Client: The target is a DUF3859 domain-containing protein from a Betaproteobacteria bacterium.

Target sequence: MIRAIAFALGVLLAAVPYRAQAGKLDRVVEQIGPYKLGTSYEVMKNLAGFSLDKDRSHPEQGIVTAKIIDKRIANTRTIQRFTFRQGQLMRVSIIFHPPQQWTEEAVKGWLLSQWGDPGPKEKFEDELRYIWKMKTTLGVVRPADGGRWMASVTLNN

Starting minibinder: SPEEDMLEVLEEFRKGKGSENSAELLVADAKSLVEMYKNGEGDAAEIKKLLDQAIEILSKSKDKAIKAKAEEVAEVKKELEAAQ

Consultant: All structures and effects on binding here are computed estimates, untested by experiment.

Client: Is the L25I+A28K+N39S variant predicted to bind better or worse than the starting binder?

Consultant: Far worse, with no reliable pose. The binder's L25 and A28 normally rest against target M90 and I63, while N39 only grazes target D55. A branched isoleucine or long, charged lysine may fit that hydrophobic surface poorly. The start remains the parent sequence, the design each variant builds on.

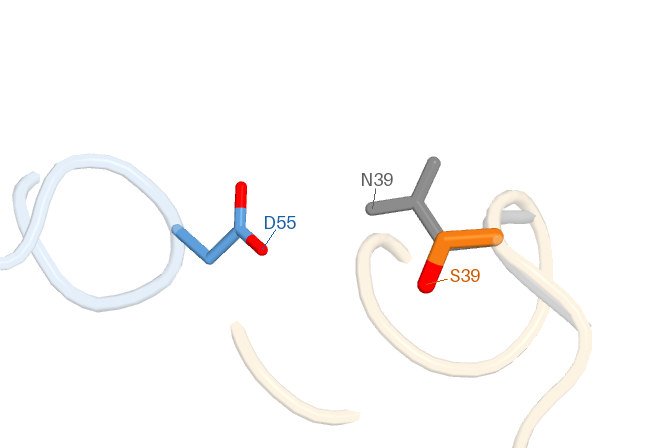
N39S near target D55, overlaid on the earlier pose, with the old side chain gray, the new orange and target residues blue. These views use one predicted model apiece and draw its polar contacts as dashes; the discussion ignores those that don't recur across predictions.

Client: Before I order D5F+N21D, does it hurt predicted binding?

Consultant: Yes, binding is expected to suffer, and the pose changes. Binder D5 gives up salt bridges to target R91 and R142, and F5 lies against R77. N21 loses hydrogen bonds to target R85 and N157, while D21 pairs with R81 but sits near the like-charged D145. The lost polar contacts probably help set the original orientation.

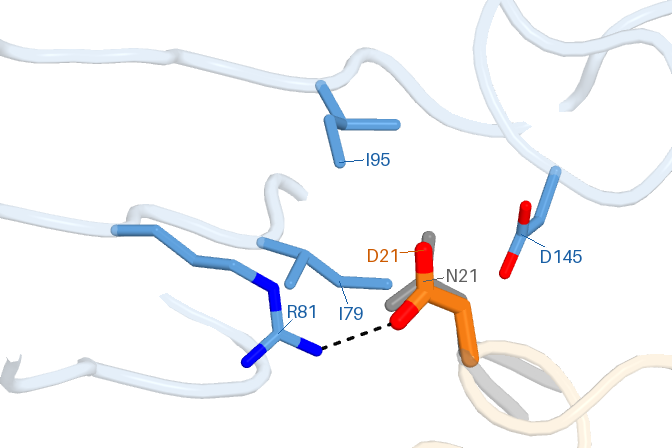
N21D with target I79, R81, I95 and D145, the old binder overlaid on the new pose.

Client: Which direction does predicted affinity move with D5Y+E12K+E24Y?

Consultant: Sharply downward, and no dependable complex emerges. In the parent sequence, D5 pairs with target R91 and R142, E24 pairs with R85, and E12 touches L138. Removing these acids and adding a lysine plausibly suits the arginine-rich target face badly.

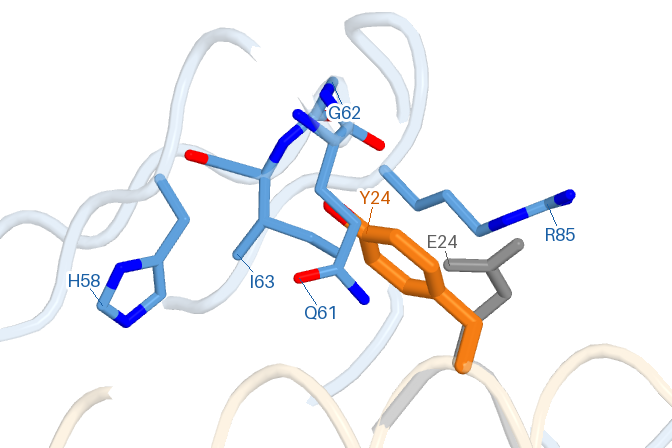
E24Y overlaid on the earlier pose, with target H58, Q61, I63 and R85.

Client: True or false: G18S+S19Q+S22Q weakens predicted binding.

Consultant: True, it is modelled as much weaker, without a settled pose. The binder's G18 and S19 lie in the loop between its first two helices, with S22 just beyond. Both serines hydrogen-bond to target N156. Glutamines may be too long for those bonds, and losing glycine could strain the turn.

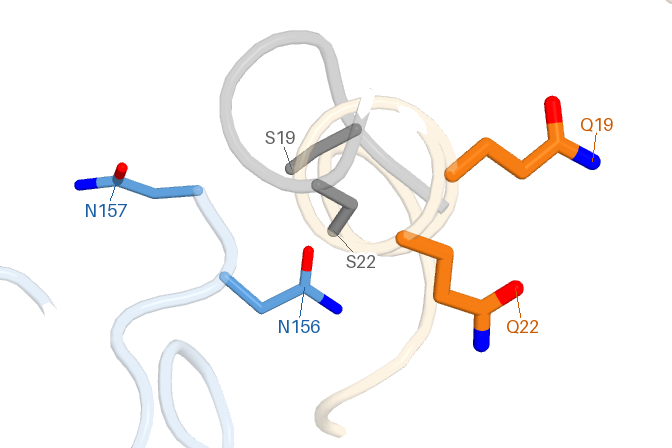
S19Q and S22Q overlaid on the earlier pose, with target N156 and N157.

Client: Does the modelled E12D+E24D+K31R variant hold the target more tightly?

Consultant: Seemingly not; its predicted grip loosens greatly, leaving no trustworthy pose. Every charge is preserved, so geometry may matter. Shorter aspartates may not reach target L138 from binder position 12, or Q61 and R85 from 24. Arginine may also fit poorly where binder K31 meets target H58, E60 and Q61.

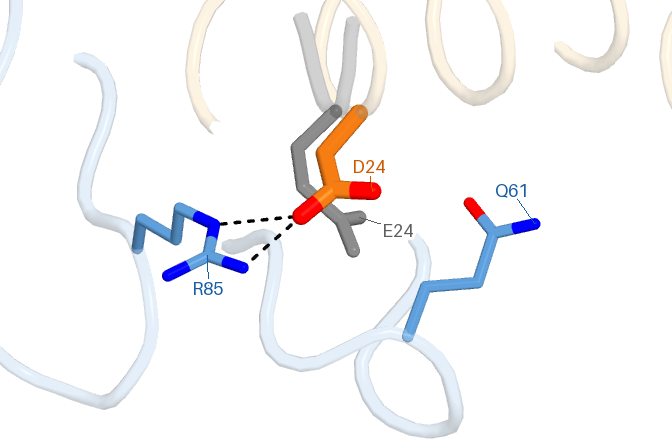
E24D with target Q61 and R85.

Client: My budget only covers predicted improvements. Does E4K+E12H+K17R qualify?

Consultant: It qualifies; computed binding goes up, and this becomes the parent sequence. In the first helix, H12 keeps the contact with target L138 and adds F124, a reasonable partner for a ring. In the loop, R17 keeps its backbone hydrogen bond to target N156 and now lies against K133 and L138. Binder K15 also gains a hydrogen bond to the backbone of target K123. These gains apparently outweigh losses such as E4's salt bridge to target R129, though no single substitution can take the credit.

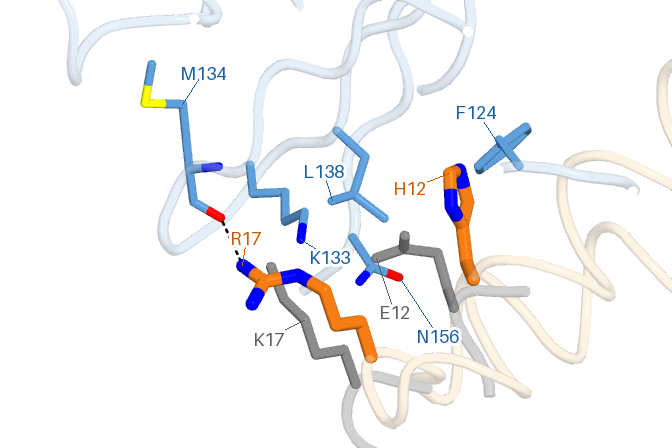
K17R and E12H with target F124, K133, L138 and N156.

Client: Should N21H+D29N+S32K bind better or worse than the parent sequence, by prediction?

Consultant: Much worse, and the binder cannot be placed reliably. Along its second helix, N21 hydrogen-bonds to target R85 and N157, D29 pairs with R91, and S32 meets R56 and H58. Neutralizing D29 removes a salt bridge, while lysine at 32 could repel R56.

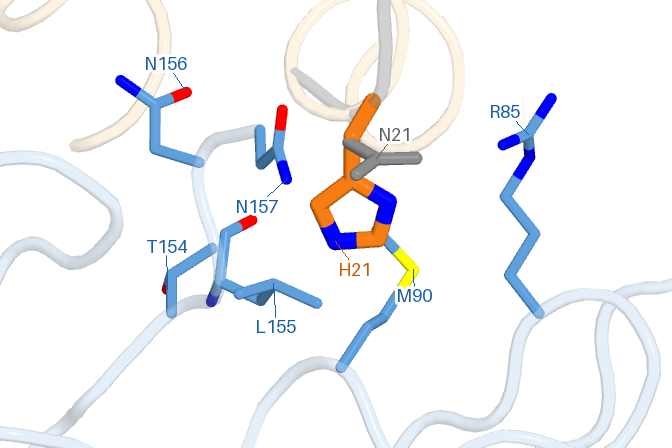
N21H overlaid on the earlier pose, with target R85, M90, N156 and N157.

Client: Would ordering D5F+D29E cost me predicted affinity?

Consultant: Yes, a great deal is expected to go, and no credible pose remains. Binder D5 and D29 both pair with target R91, from different helices, and D5 also engages R142. Phenylalanine cannot form those salt bridges, and the longer glutamate may misplace the remaining charge.

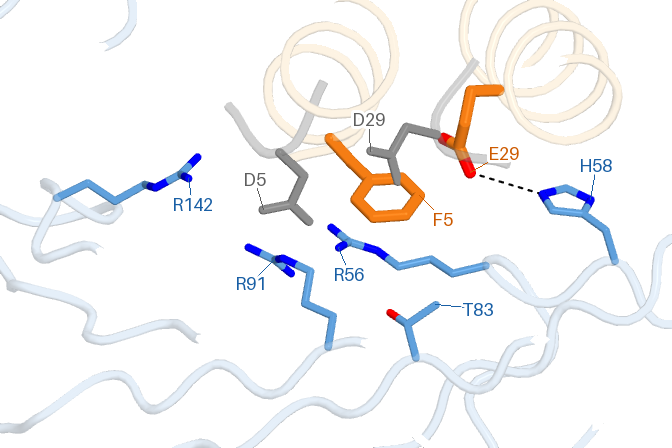
D5F and D29E with target R56, H58, R91 and R142.

Client: Where does computed affinity go with E8P+E24D+A28P?

Consultant: Steeply downward, with the pose unresolved. Binder E8 normally packs against target F124 and V140, pairs with R142 and hydrogen-bonds to S152. Proline removes that acid and, at both 8 and 28, probably distorts an interface helix. D24 again shortens the reach toward target R85.

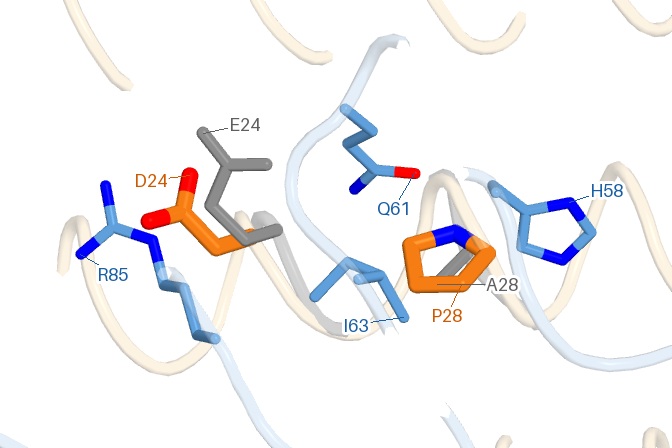
E24D and A28P overlaid on the earlier pose, with target H58, Q61, I63 and R85.

Client: True or false: S19T+E20N makes a weaker binder in the models.

Consultant: False, it is predicted to be stronger, and both substitutions join the parent sequence. Binder T19 keeps serine's hydrogen bond to target N156 and extends its packing to N157, plausibly through the added methyl group. Position 20 stays peripheral, brushing target N157 instead of R85, so contacts say little about its share.

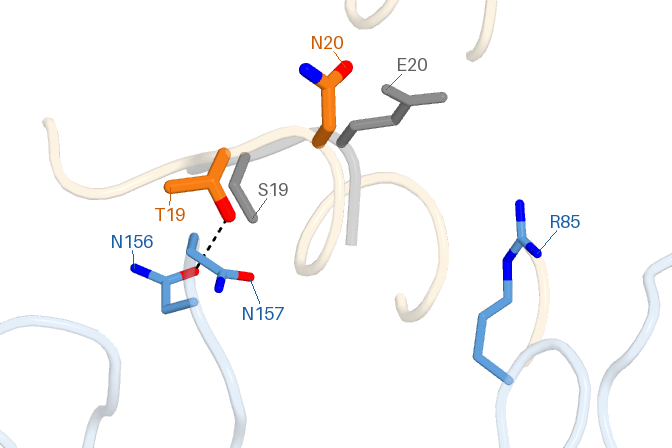
S19T and E20N with target R85, N156 and N157.

Client: Is R17L+E24K expected to grip the target more tightly?

Consultant: Seemingly not; the modelled grip is far looser, with no clear pose. Binder R17 lies along target K133 despite their like charges, and leucine may not reproduce that fit. E24K turns a salt bridge with target R85 into likely repulsion.

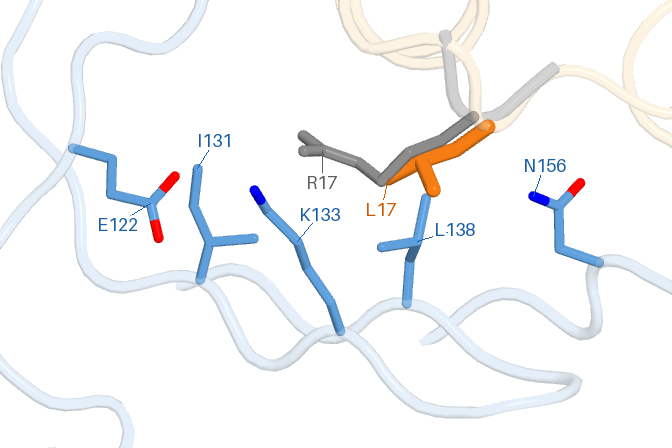
R17L with target E122, K133, L138 and N156.

Client: I can only fund predicted gains. Does K4Y+E11R+E35M make the cut?

Consultant: It doesn't; computed binding goes down despite new contacts. Y4 packs against target R142 and P143, which K4 only skims, and M35 removes a like-charge pairing with target D55. R11 gains a salt bridge to target E122 but approaches the positive K133. Meanwhile, binder K15 loses its hydrogen bond to target K123, and R17 leaves K133. Disturbing that patch may outweigh the gains.

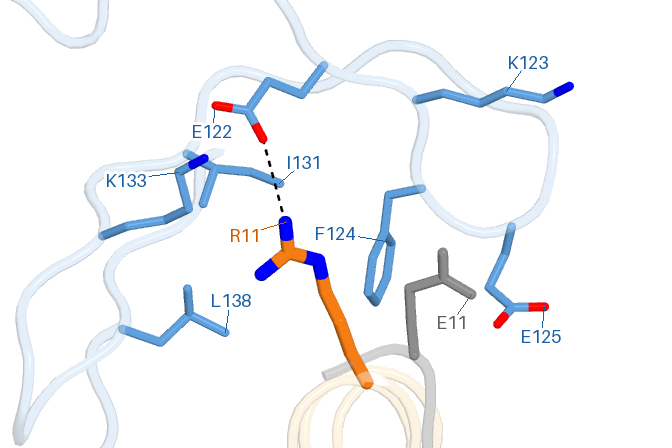
E11R with target E122, F124, I131 and K133.

Client: Does L7F+A28E+K31I come out better or worse than the parent sequence?

Consultant: Far worse in predicted binding, and its placement is uncertain. Glutamate at binder position 28 would put a charge against hydrophobic target I63. Isoleucine cannot replace K31's polar bonds to target E60 and Q61, and F7 adds bulk where leucine meets target E125. Any of these could contribute.

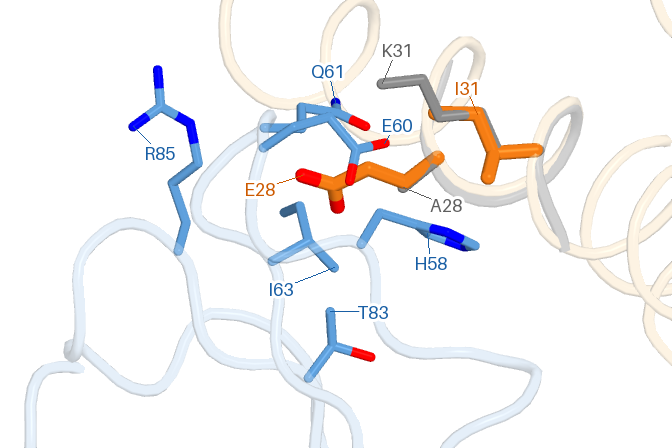
A28E and K31I overlaid on the earlier pose, with target H58, E60, Q61 and I63.

Client: Before N21S+E24W+K31H goes on the order sheet, is it expected to hurt binding?

Consultant: No, it is predicted to help, and it becomes the parent sequence. W24 trades glutamate's polar bonds with target Q61 and R85 for broad packing on I63, T83, R85 and M90. S21 leaves target M90 but hydrogen-bonds to R85 and N157, including backbone to backbone with N157. H31 loses the salt bridge to target E60, keeps H58 and Q61, and adds I63.

Client: How does that square with the earlier E24Y variant?

Consultant: That variant also changed binder D5 and E12, so it never tested a ring alone. Here the smaller serine may make room for tryptophan, and the substitutions may work as a set.

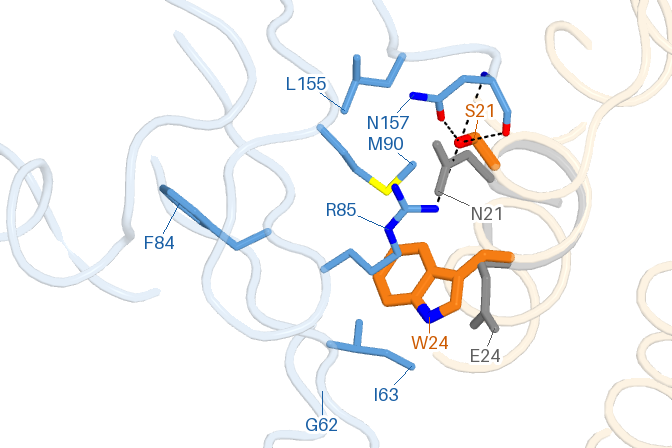
N21S and E24W with target I63, R85, M90 and N157.

Client: Which way does P2Q+K15R+S21Y move predicted affinity?

Consultant: Strongly downward. Q2 hydrogen-bonds to target R56, where proline packs. R15 keeps the bond to target K123 and pairs with E122, but nears K133, while binder R17 loses its own E122 salt bridge. Y21 spreads across target R85, M90 and L155 to N157, yet loses serine's hydrogen bonds. Packing seems a poor replacement for them.

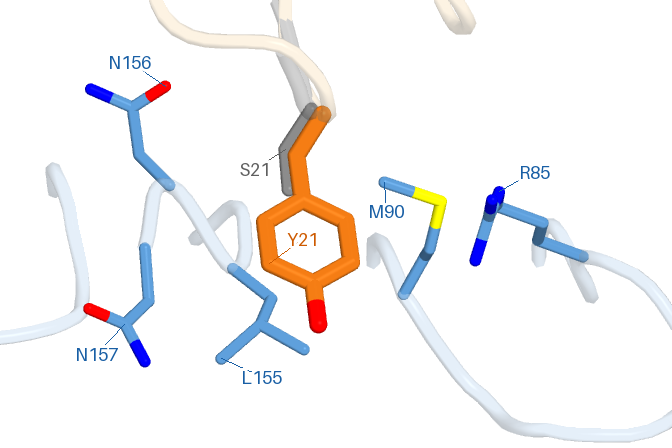
S21Y with target R85, M90, L155, N156 and N157.

Client: True or false: E8I+V9S+S21D lowers computed binding.

Consultant: True, it is predicted to be far weaker and finds no convincing pose. Isoleucine cannot keep binder E8's salt bridge to target R142, and aspartate lacks the hydroxyl that S21 offers near target N157. V9 makes only glancing contact with target R91, though serine could destabilize the binder's helix.

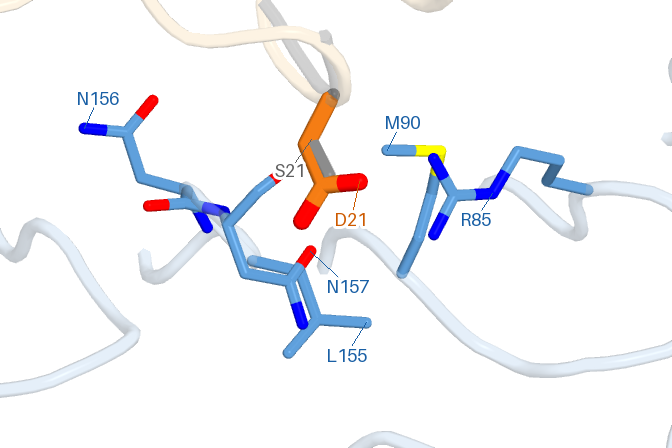
S21D overlaid on the earlier pose, with target R85, M90, N156 and N157.

Client: Which design is best overall?

Consultant: The one carrying E4K+E12H+K17R+S19T+E20N+N21S+E24W+K31H. It is predicted to bind far better than the start, with a confidently modelled interface.

Final sequence: SPEKDMLEVLEHFRKGRGTNSSAWLLVADAHSLVEMYKNGEGDAAEIKKLLDQAIEILSKSKDKAIKAKAEEVAEVKKELEAAQ

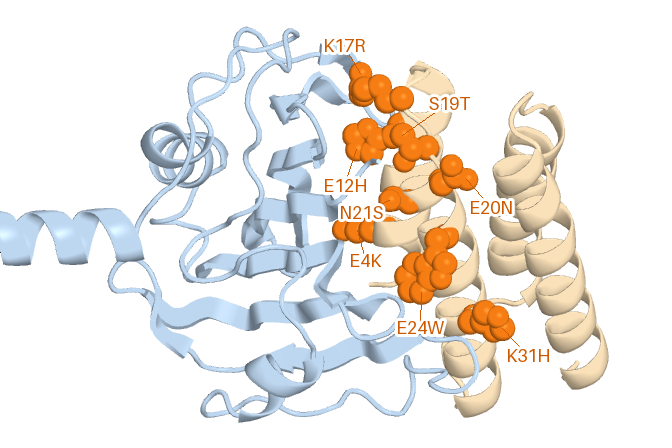
The whole final complex, target pale blue and binder pale orange, with side chains that differ from the start as orange spheres.

Client: What does this target want from a binder?

Consultant: The predictions favor acids at binder positions 5, 8 and 29, facing target R91 and R142. They favor histidine at 12 against target F124 and L138, with lysine at 15 and arginine at 17 near E122, K123 and K133. Small hydroxyl side chains at 19, 21 and 22 suit target N156 and N157. Tryptophan at 24, leucine at 25, alanine at 28 and histidine at 31 cover the surface around target I63 and M90.

The predictions disfavor removing those acids, adding bulk or negative charge at 21, placing charge at 28, crowding more arginines near target K133, and putting proline within the interface helices. Because substitutions always come in groups, these preferences are inferences rather than isolated effects.